The surface that this nanobody covered on ferrous iron transport protein A, from Zhihengliuella, was a face of β-strands with a leucine-bearing loop beside it and a helix at one edge. It was largely aliphatic, with charged side chains around the rim. Every structure and binding outcome described here came from computation, and none from experiment.

Target sequence: MGEEQTNEGTPPGDVEWIVTVEEKYRAQIGDVTAALESAGLRVDRVLKTLGIVCGSAGGDCRVAFASIEGVASVDAERSIRIAPPDSDVQ

Starting nanobody: QVQLVESGGGLVQAGGSLRLSCAASGSISIILGMGWYRQAPGKQRDFLAVILRNGLTAYADSVKGRFTISRDNAKNTAYLQMNSLKVEDTAVYYCAADLLSPDDLDYWGQGTQVTVSS

This is the structural model for those sequences.
Amino acid sequence: MGEEQTNEGTPPGDVEWIVTVEEKYRAQIGDVTAALESAGLRVDRVLKTLGIVCGSAGGDCRVAFASIEGVASVDAERSIRIAPPDSDVQ
Amino acid sequence: QVQLVESGGGLVQAGGSLRLSCAASGSISIILGMGWYRQAPGKQRDFLAVILRNGLTAYADSVKGRFTISRDNAKNTAYLQMNSLKVEDTAVYYCAADLLSPDDLDYWGQGTQVTVSS
Repeated sequence: MGEEQTNEGTPPGDVEWIVTVEEKYRAQIGDVTAALESAGLRVDRVLKTLGIVCGSAGGDCRVAFASIEGVASVDAERSIRIAPPDSDVQ
Repeated sequence: QVQLVESGGGLVQAGGSLRLSCAASGSISIILGMGWYRQAPGKQRDFLAVILRNGLTAYADSVKGRFTISRDNAKNTAYLQMNSLKVEDTAVYYCAADLLSPDDLDYWGQGTQVTVSS
């Protein structure tokens, strides 16, 4: 059932999440990632140097993700398509 | 082997602006994201902004509305436009990147000093 979905895009109804990990938890980003997965984040990529966990989940998950130990901030992108050129995009 | 080089730092009056650049060079594979961090003396390094390969961005609350991250993919360069600078923005600013690579190498720039005077 879920195998027909790809991991490259956000499915309809889902939100792309960017989760920033606290600096002192950067070495434990694996543990933070596991907690995020348990809270419902479908992890797409872990960016270890940047301290970022990227993934998708329902739009109502912000509070759950933000409450996880080691999470500094949680940002969501919904229906935004950002052009590749500089300065003209967010 | 990838090198990140920051430029654009310096001394600026409070309320002023600076634009930082971070150019990636070397044997660059796919850049998954580039970001900016800063560290003031005696403090932990703070996340400021990130721009991902798909164009998504995220900002620390302390800089939202004042700082804008952008990139030029043709030049493998990320930019941080810093407006309405405050004395508390004084720090060494670091660029970092994650590349599509199986190794555990961290890609950080050398840092560039930004000093905001009152």

Positions are numbered sequentially along each chain, without an antibody numbering scheme. In the starting model, binder D98 in CDR3 packed against target L47, T49 and L50, and hydrogen-bonded to the T49 side chain and the backbone of T49 and L50. Binder Y37, V50, D106 and W108 also met this loop. CDR2 lay across the strands near target I18, binder L32 rested on target R45 and L47, and binder R45 formed a salt bridge with target E23.

The variant with G to V at position 33 was built from the starting design and was predicted to be a much weaker binder. This CDR1 glycine had only grazed target L50, and with valine there the complex could not be modelled reliably. A branched side chain may have had no room so close to the target loop.

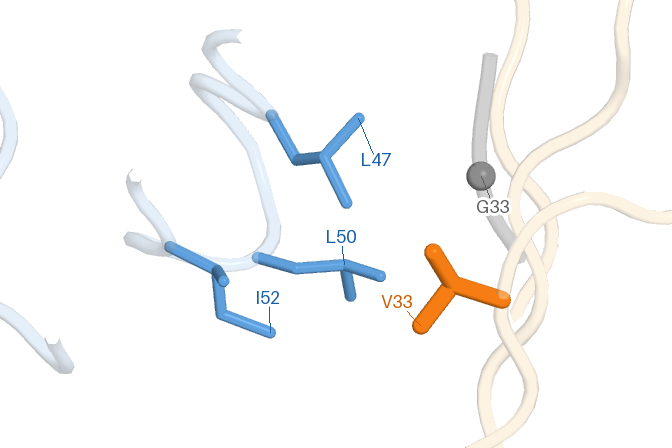
G to V at binder position 33 near target L47, L50 and I52, with the old side chain gray, the new one orange and target residues blue. These views use one predicted model apiece and draw its polar contacts as dashes; the text goes by what most predictions agree on, which may be fewer bonds.

G to A at position 33, D to G at position 98 and D to L at position 106 together left a far weaker predicted binder, with no dependable placement on the target. Both aspartates had hydrogen-bonded to target T49, which neither glycine nor leucine can do through a side chain. That was a plausible cause, though the three substitutions could not be separated.

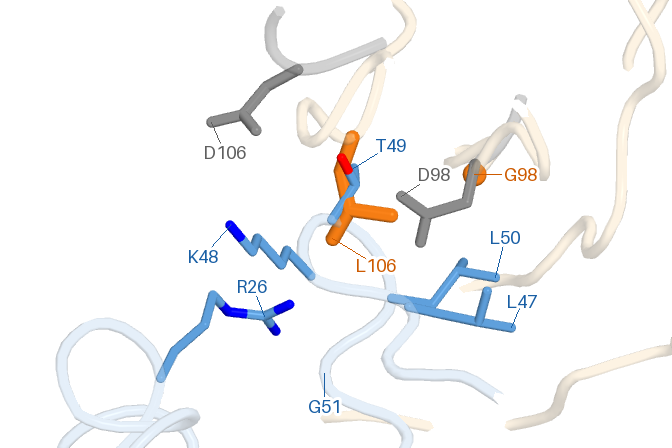
D to G at position 98 and D to L at position 106, laid onto the earlier pose beside target L47, K48, T49 and L50.

The computed call for V to Y at position 50 was a loss of binding. The CDR2 valine had packed on target L50, whereas tyrosine reached target T20 and I52 and hydrogen-bonded to T20. The binder shifted, and its Y37 gained a hydrogen bond to target R26 but stopped packing on target L50. Binder F47 left target T20, and binder N54 lost its hydrogen bond to target E16. The ring apparently cost more in fit than it added.

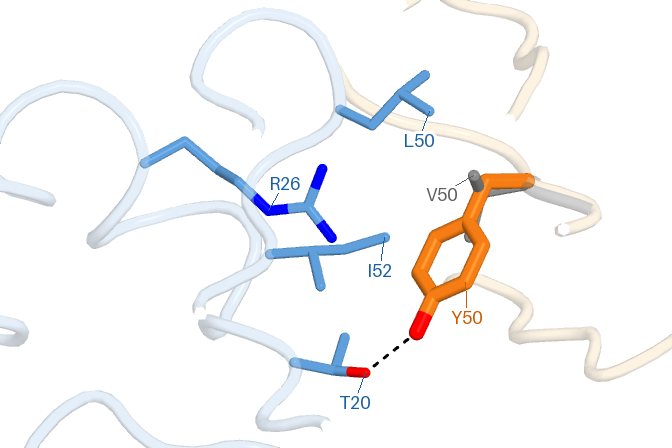
V to Y at position 50, with the old binder laid onto the new pose, near target T20, R26, L50 and I52.

For L to Y at position 100 with D to F at position 104, the prediction was poorer binding. In CDR3, tyrosine brushed target R45 just as leucine had, while phenylalanine gave up the aspartate's marginal contact with target K48. Removing a negative charge near that lysine may have mattered, but such faint contacts explained little.

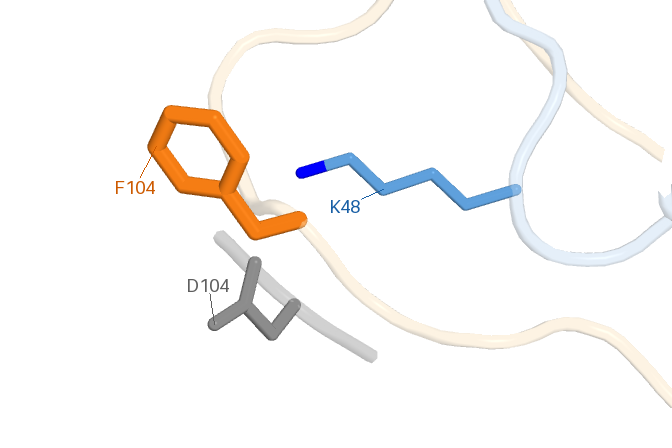
D to F at position 104, near target K48.

There was reason to expect that N to G at position 54, A to V at position 58 and P to D at position 102 together made binding stronger. In CDR2, glycine gave up the hydrogen bond to target E16 and lay lightly against target E77 and I80. Valine only skimmed target T20, S73 and D75, where alanine had packed on I18 and D75. Position 102 had no lasting contact either way. The pose shifted and took binder R45 away from target R26, perhaps easing repulsion, though no single substitution could be credited. All three were carried forward in the best design so far.

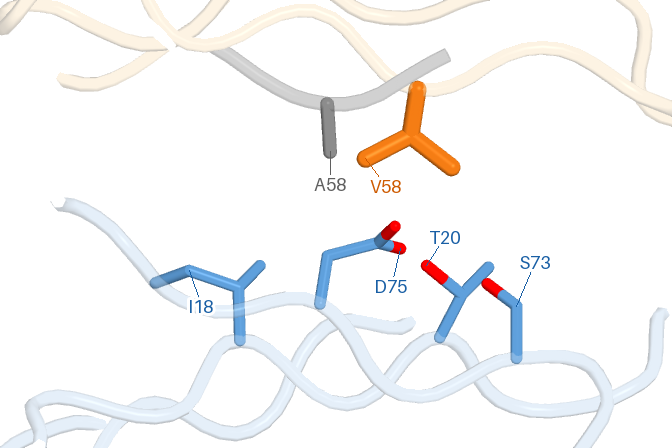
A to V at position 58, with target I18, T20, S73 and D75.

L to I at position 52 with D to S at position 98 likely disfavored complex formation strongly, and no trustworthy arrangement emerged. The leucine had packed on target I18 and the aspartate had held the target loop, so the pair disturbed separate parts of the interface at once.

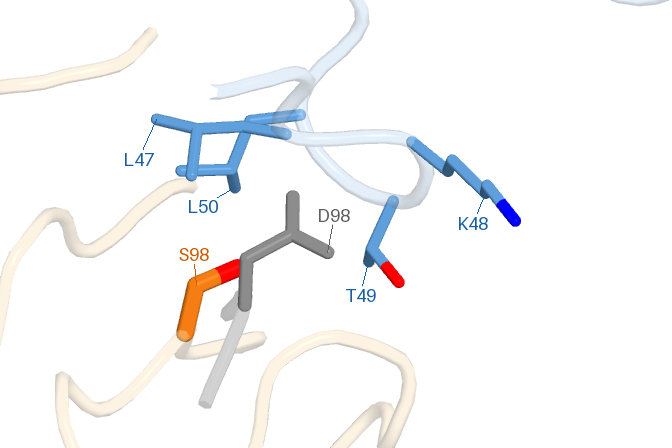
D to S at position 98, beside target L47, K48, T49 and L50.

A variant carrying only D to S at position 98 was modelled as much weaker than the best design so far, again without a settled pose. This substitution was therefore sufficient for a large predicted loss, leaving the effect of isoleucine at 52 unknown. Serine is shorter and uncharged, and probably could not replace a carboxylate accepting hydrogen bonds from both target T49 and the loop backbone.

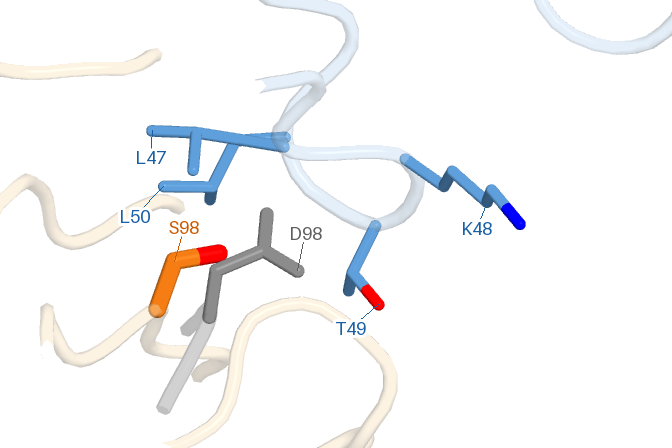
D to S at position 98, shown with target L47, K48, T49 and L50.

L to F at position 99 with L to Y at position 105 left the nanobody a stronger predicted binder. Position 99 had no persistent target contact before or after, and position 105 still only brushed target T49. Binder R45 even moved back near the like-charged target R26. The contacts did not explain the gain, although the aromatic rings may have steadied CDR3 itself. Both substitutions joined the best design so far.

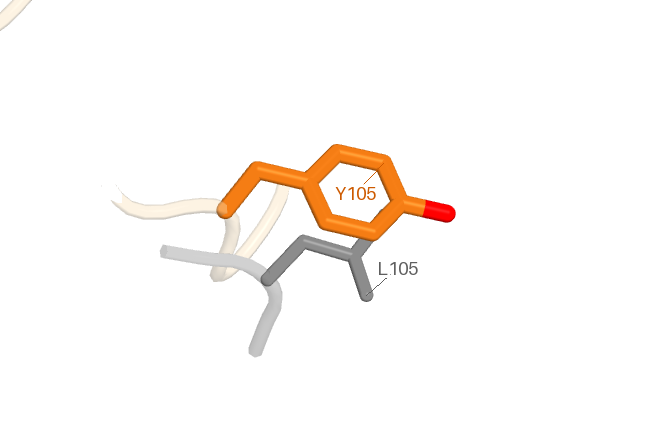
L to Y at position 105, with no target residue close enough to be drawn.

The predicted call for L to W at position 100 was a loss. Tryptophan packed on target R45 and P85, where leucine had scarcely reached R45. Binder I30 also gained packing on target P85, and binder R53 formed a salt bridge with target D88. These additions did not account for the result, but they showed that more contact need not mean better predicted binding.

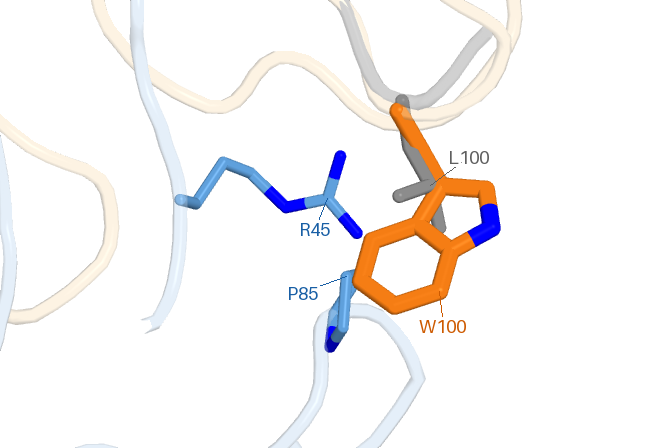
L to W at position 100, with the old binder laid onto the new pose, near target R45 and P85.

For A to P at position 96, the modelled result was far poorer binding. Alanine, at the base of CDR3, had lightly touched target T49 and L50, and proline packed on that leucine. The cause may have lain in the binder's backbone, since proline lacks an amide hydrogen and fits poorly in the strand leading into CDR3.

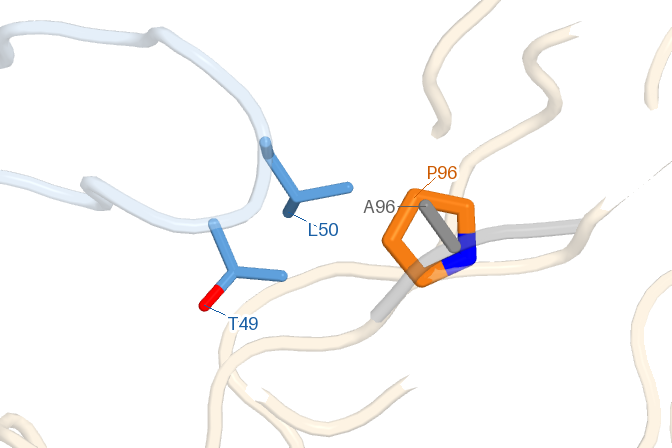
A to P at position 96, beside target T49 and L50.

G to V at position 35, L to F at position 52 and G to F at position 55 were together expected to make binding much weaker. The variant had no reliable docked position. Binder G35 had just reached target L50 and binder L52 had packed on target I18, while binder G55 had no regular contact. Every substitution added bulk, so crowding was plausible, but its source was unresolved.

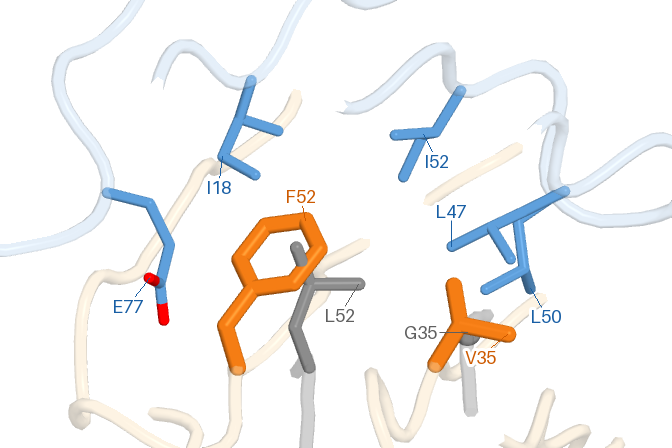
L to F at position 52 and G to V at position 35, with target I18, L47, L50, I52 and E77.

L to S at position 56 likely favored complex formation. Leucine had packed on target I18 and E77, while serine kept the E77 contact and added a hydrogen bond to it. Binder V58 now packed on target I18, and binder F47 on target T20. A small hydroxyl-bearing side chain seemed to suit the glutamate and let neighboring residues settle onto the strands. This became the best design so far.

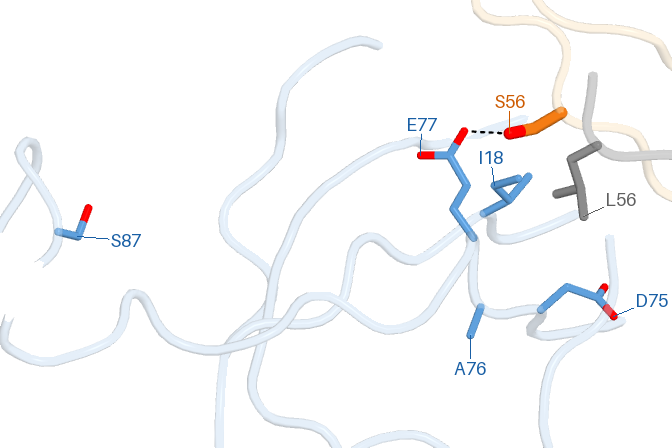
L to S at position 56, with target I18, D75, A76 and E77.

The variant with L to V at position 32 came out as a weaker binder than that design in the prediction. Both side chains packed on target R45 and L47, so no partner was lost. The shorter valine may simply have covered the leucine and the arginine's aliphatic stem less well.

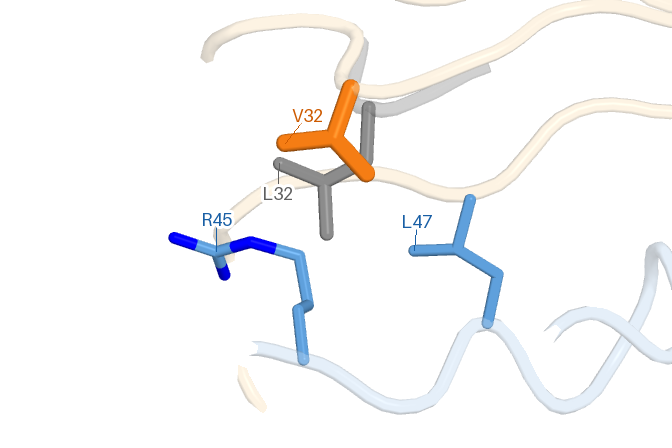
L to V at position 32, against target R45 and L47.

V to L at position 50 left a much weaker predicted binder. Valine had by then packed on both target L50 and I52, but leucine kept only I52, and binder F47 lost target T20. As with tyrosine, a larger side chain gave up the target's L50 and disturbed F47, which suggested that shape mattered here beyond hydrophobicity.

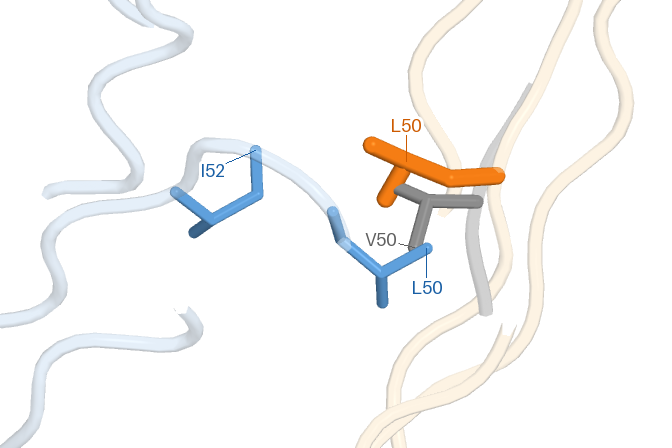
V to L at position 50, beside target L50 and I52.

The computed call for V to I at position 50, S to F at position 56 and D to S at position 98 was a large loss. Isoleucine preserved the packing on target L50 and I52. Phenylalanine packed on target I18 and E77 but lost the hydrogen bond to E77. Serine at 98 still touched target L47 and L50, yet lost T49 and all the aspartate's hydrogen bonds. Given its earlier effect alone, that serine was the leading suspect, and the other substitutions could not be judged.

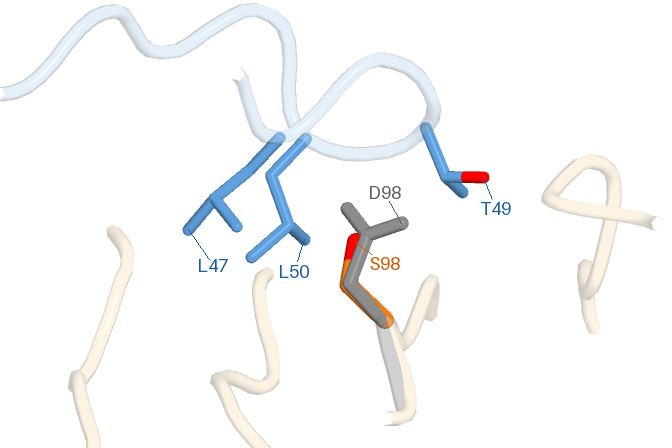
D to S at position 98, with the old binder laid onto the new pose, near target L47, T49 and L50.

For G to I at position 35, D to W at position 98 and Y to G at position 107, the forecast was far poorer binding, with no credible complex. Binder G35 and Y107 had made glancing contacts with target L50 and T49, respectively. Losing the carboxylate at 98 might have been enough, and the added bulk may also have crowded the target loop.

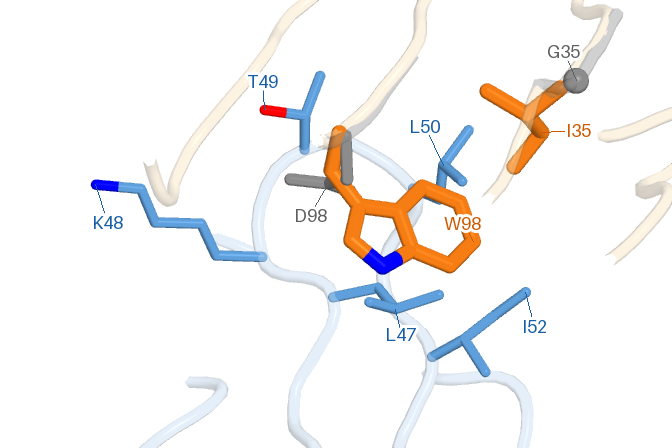
D to W at position 98 and G to I at position 35, laid onto the earlier pose with target L47, K48, T49, L50 and I52.

There was reason to expect much weaker binding from V to D at position 50 with S to R at position 56. The model found no convincing pose. Aspartate put a charge where valine had met target L50 and I52, probably a costly burial. Arginine might have paired with target E77 in place of serine's hydrogen bond, but was never tested alone.

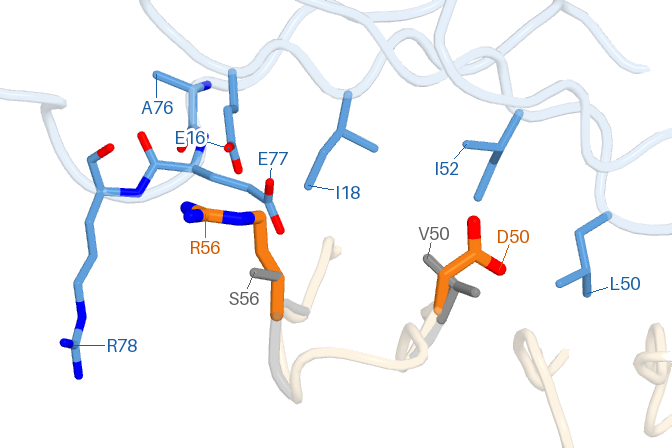
S to R at position 56 and V to D at position 50, laid onto the earlier pose with target E16, I18, L50, I52 and E77.

The best design overall was the variant that introduced serine at position 56. It also carried N to G at 54, A to V at 58, L to F at 99, P to D at 102 and L to Y at 105. It was predicted to bind far better than the start, with a confidently modelled interface.

Final nanobody: QVQLVESGGGLVQAGGSLRLSCAASGSISIILGMGWYRQAPGKQRDFLAVILRGGSTVYADSVKGRFTISRDNAKNTAYLQMNSLKVEDTAVYYCAADFLSDDDYDYWGQGTQVTVSS

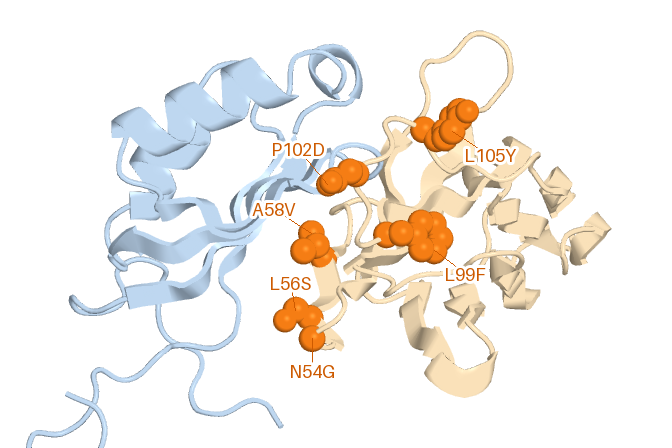
The whole final complex, with the target pale blue, the binder pale orange and the side chains that differ from the start as orange spheres.

Above all, the predictions favored a binder that held the target's T49 and L50 loop. Aspartate at binder position 98 supplied hydrogen bonds there, supported by binder Y37, D106 and W108, and every variant that replaced it fared far worse. On the nonpolar surface, the models favored valine at 50 against target L50 and I52, and leucine at 32 against target R45 and L47. Binder F47, L52 and V58 covered target T20 and I18, though their individual contributions were not isolated. At the acidic rim, serine at 56 was preferred to leucine beside target E77.

The predictions argued against enlarging the glycine at 33, placing proline at 96, leucine or tyrosine at 50, or tryptophan at 100. Bulk at 35 and charge at 50 also looked unfavorable, although they appeared only alongside other substitutions. In these models, the target favored closely fitted aliphatic side chains and well-placed hydrogen bonds over added bulk at the interface.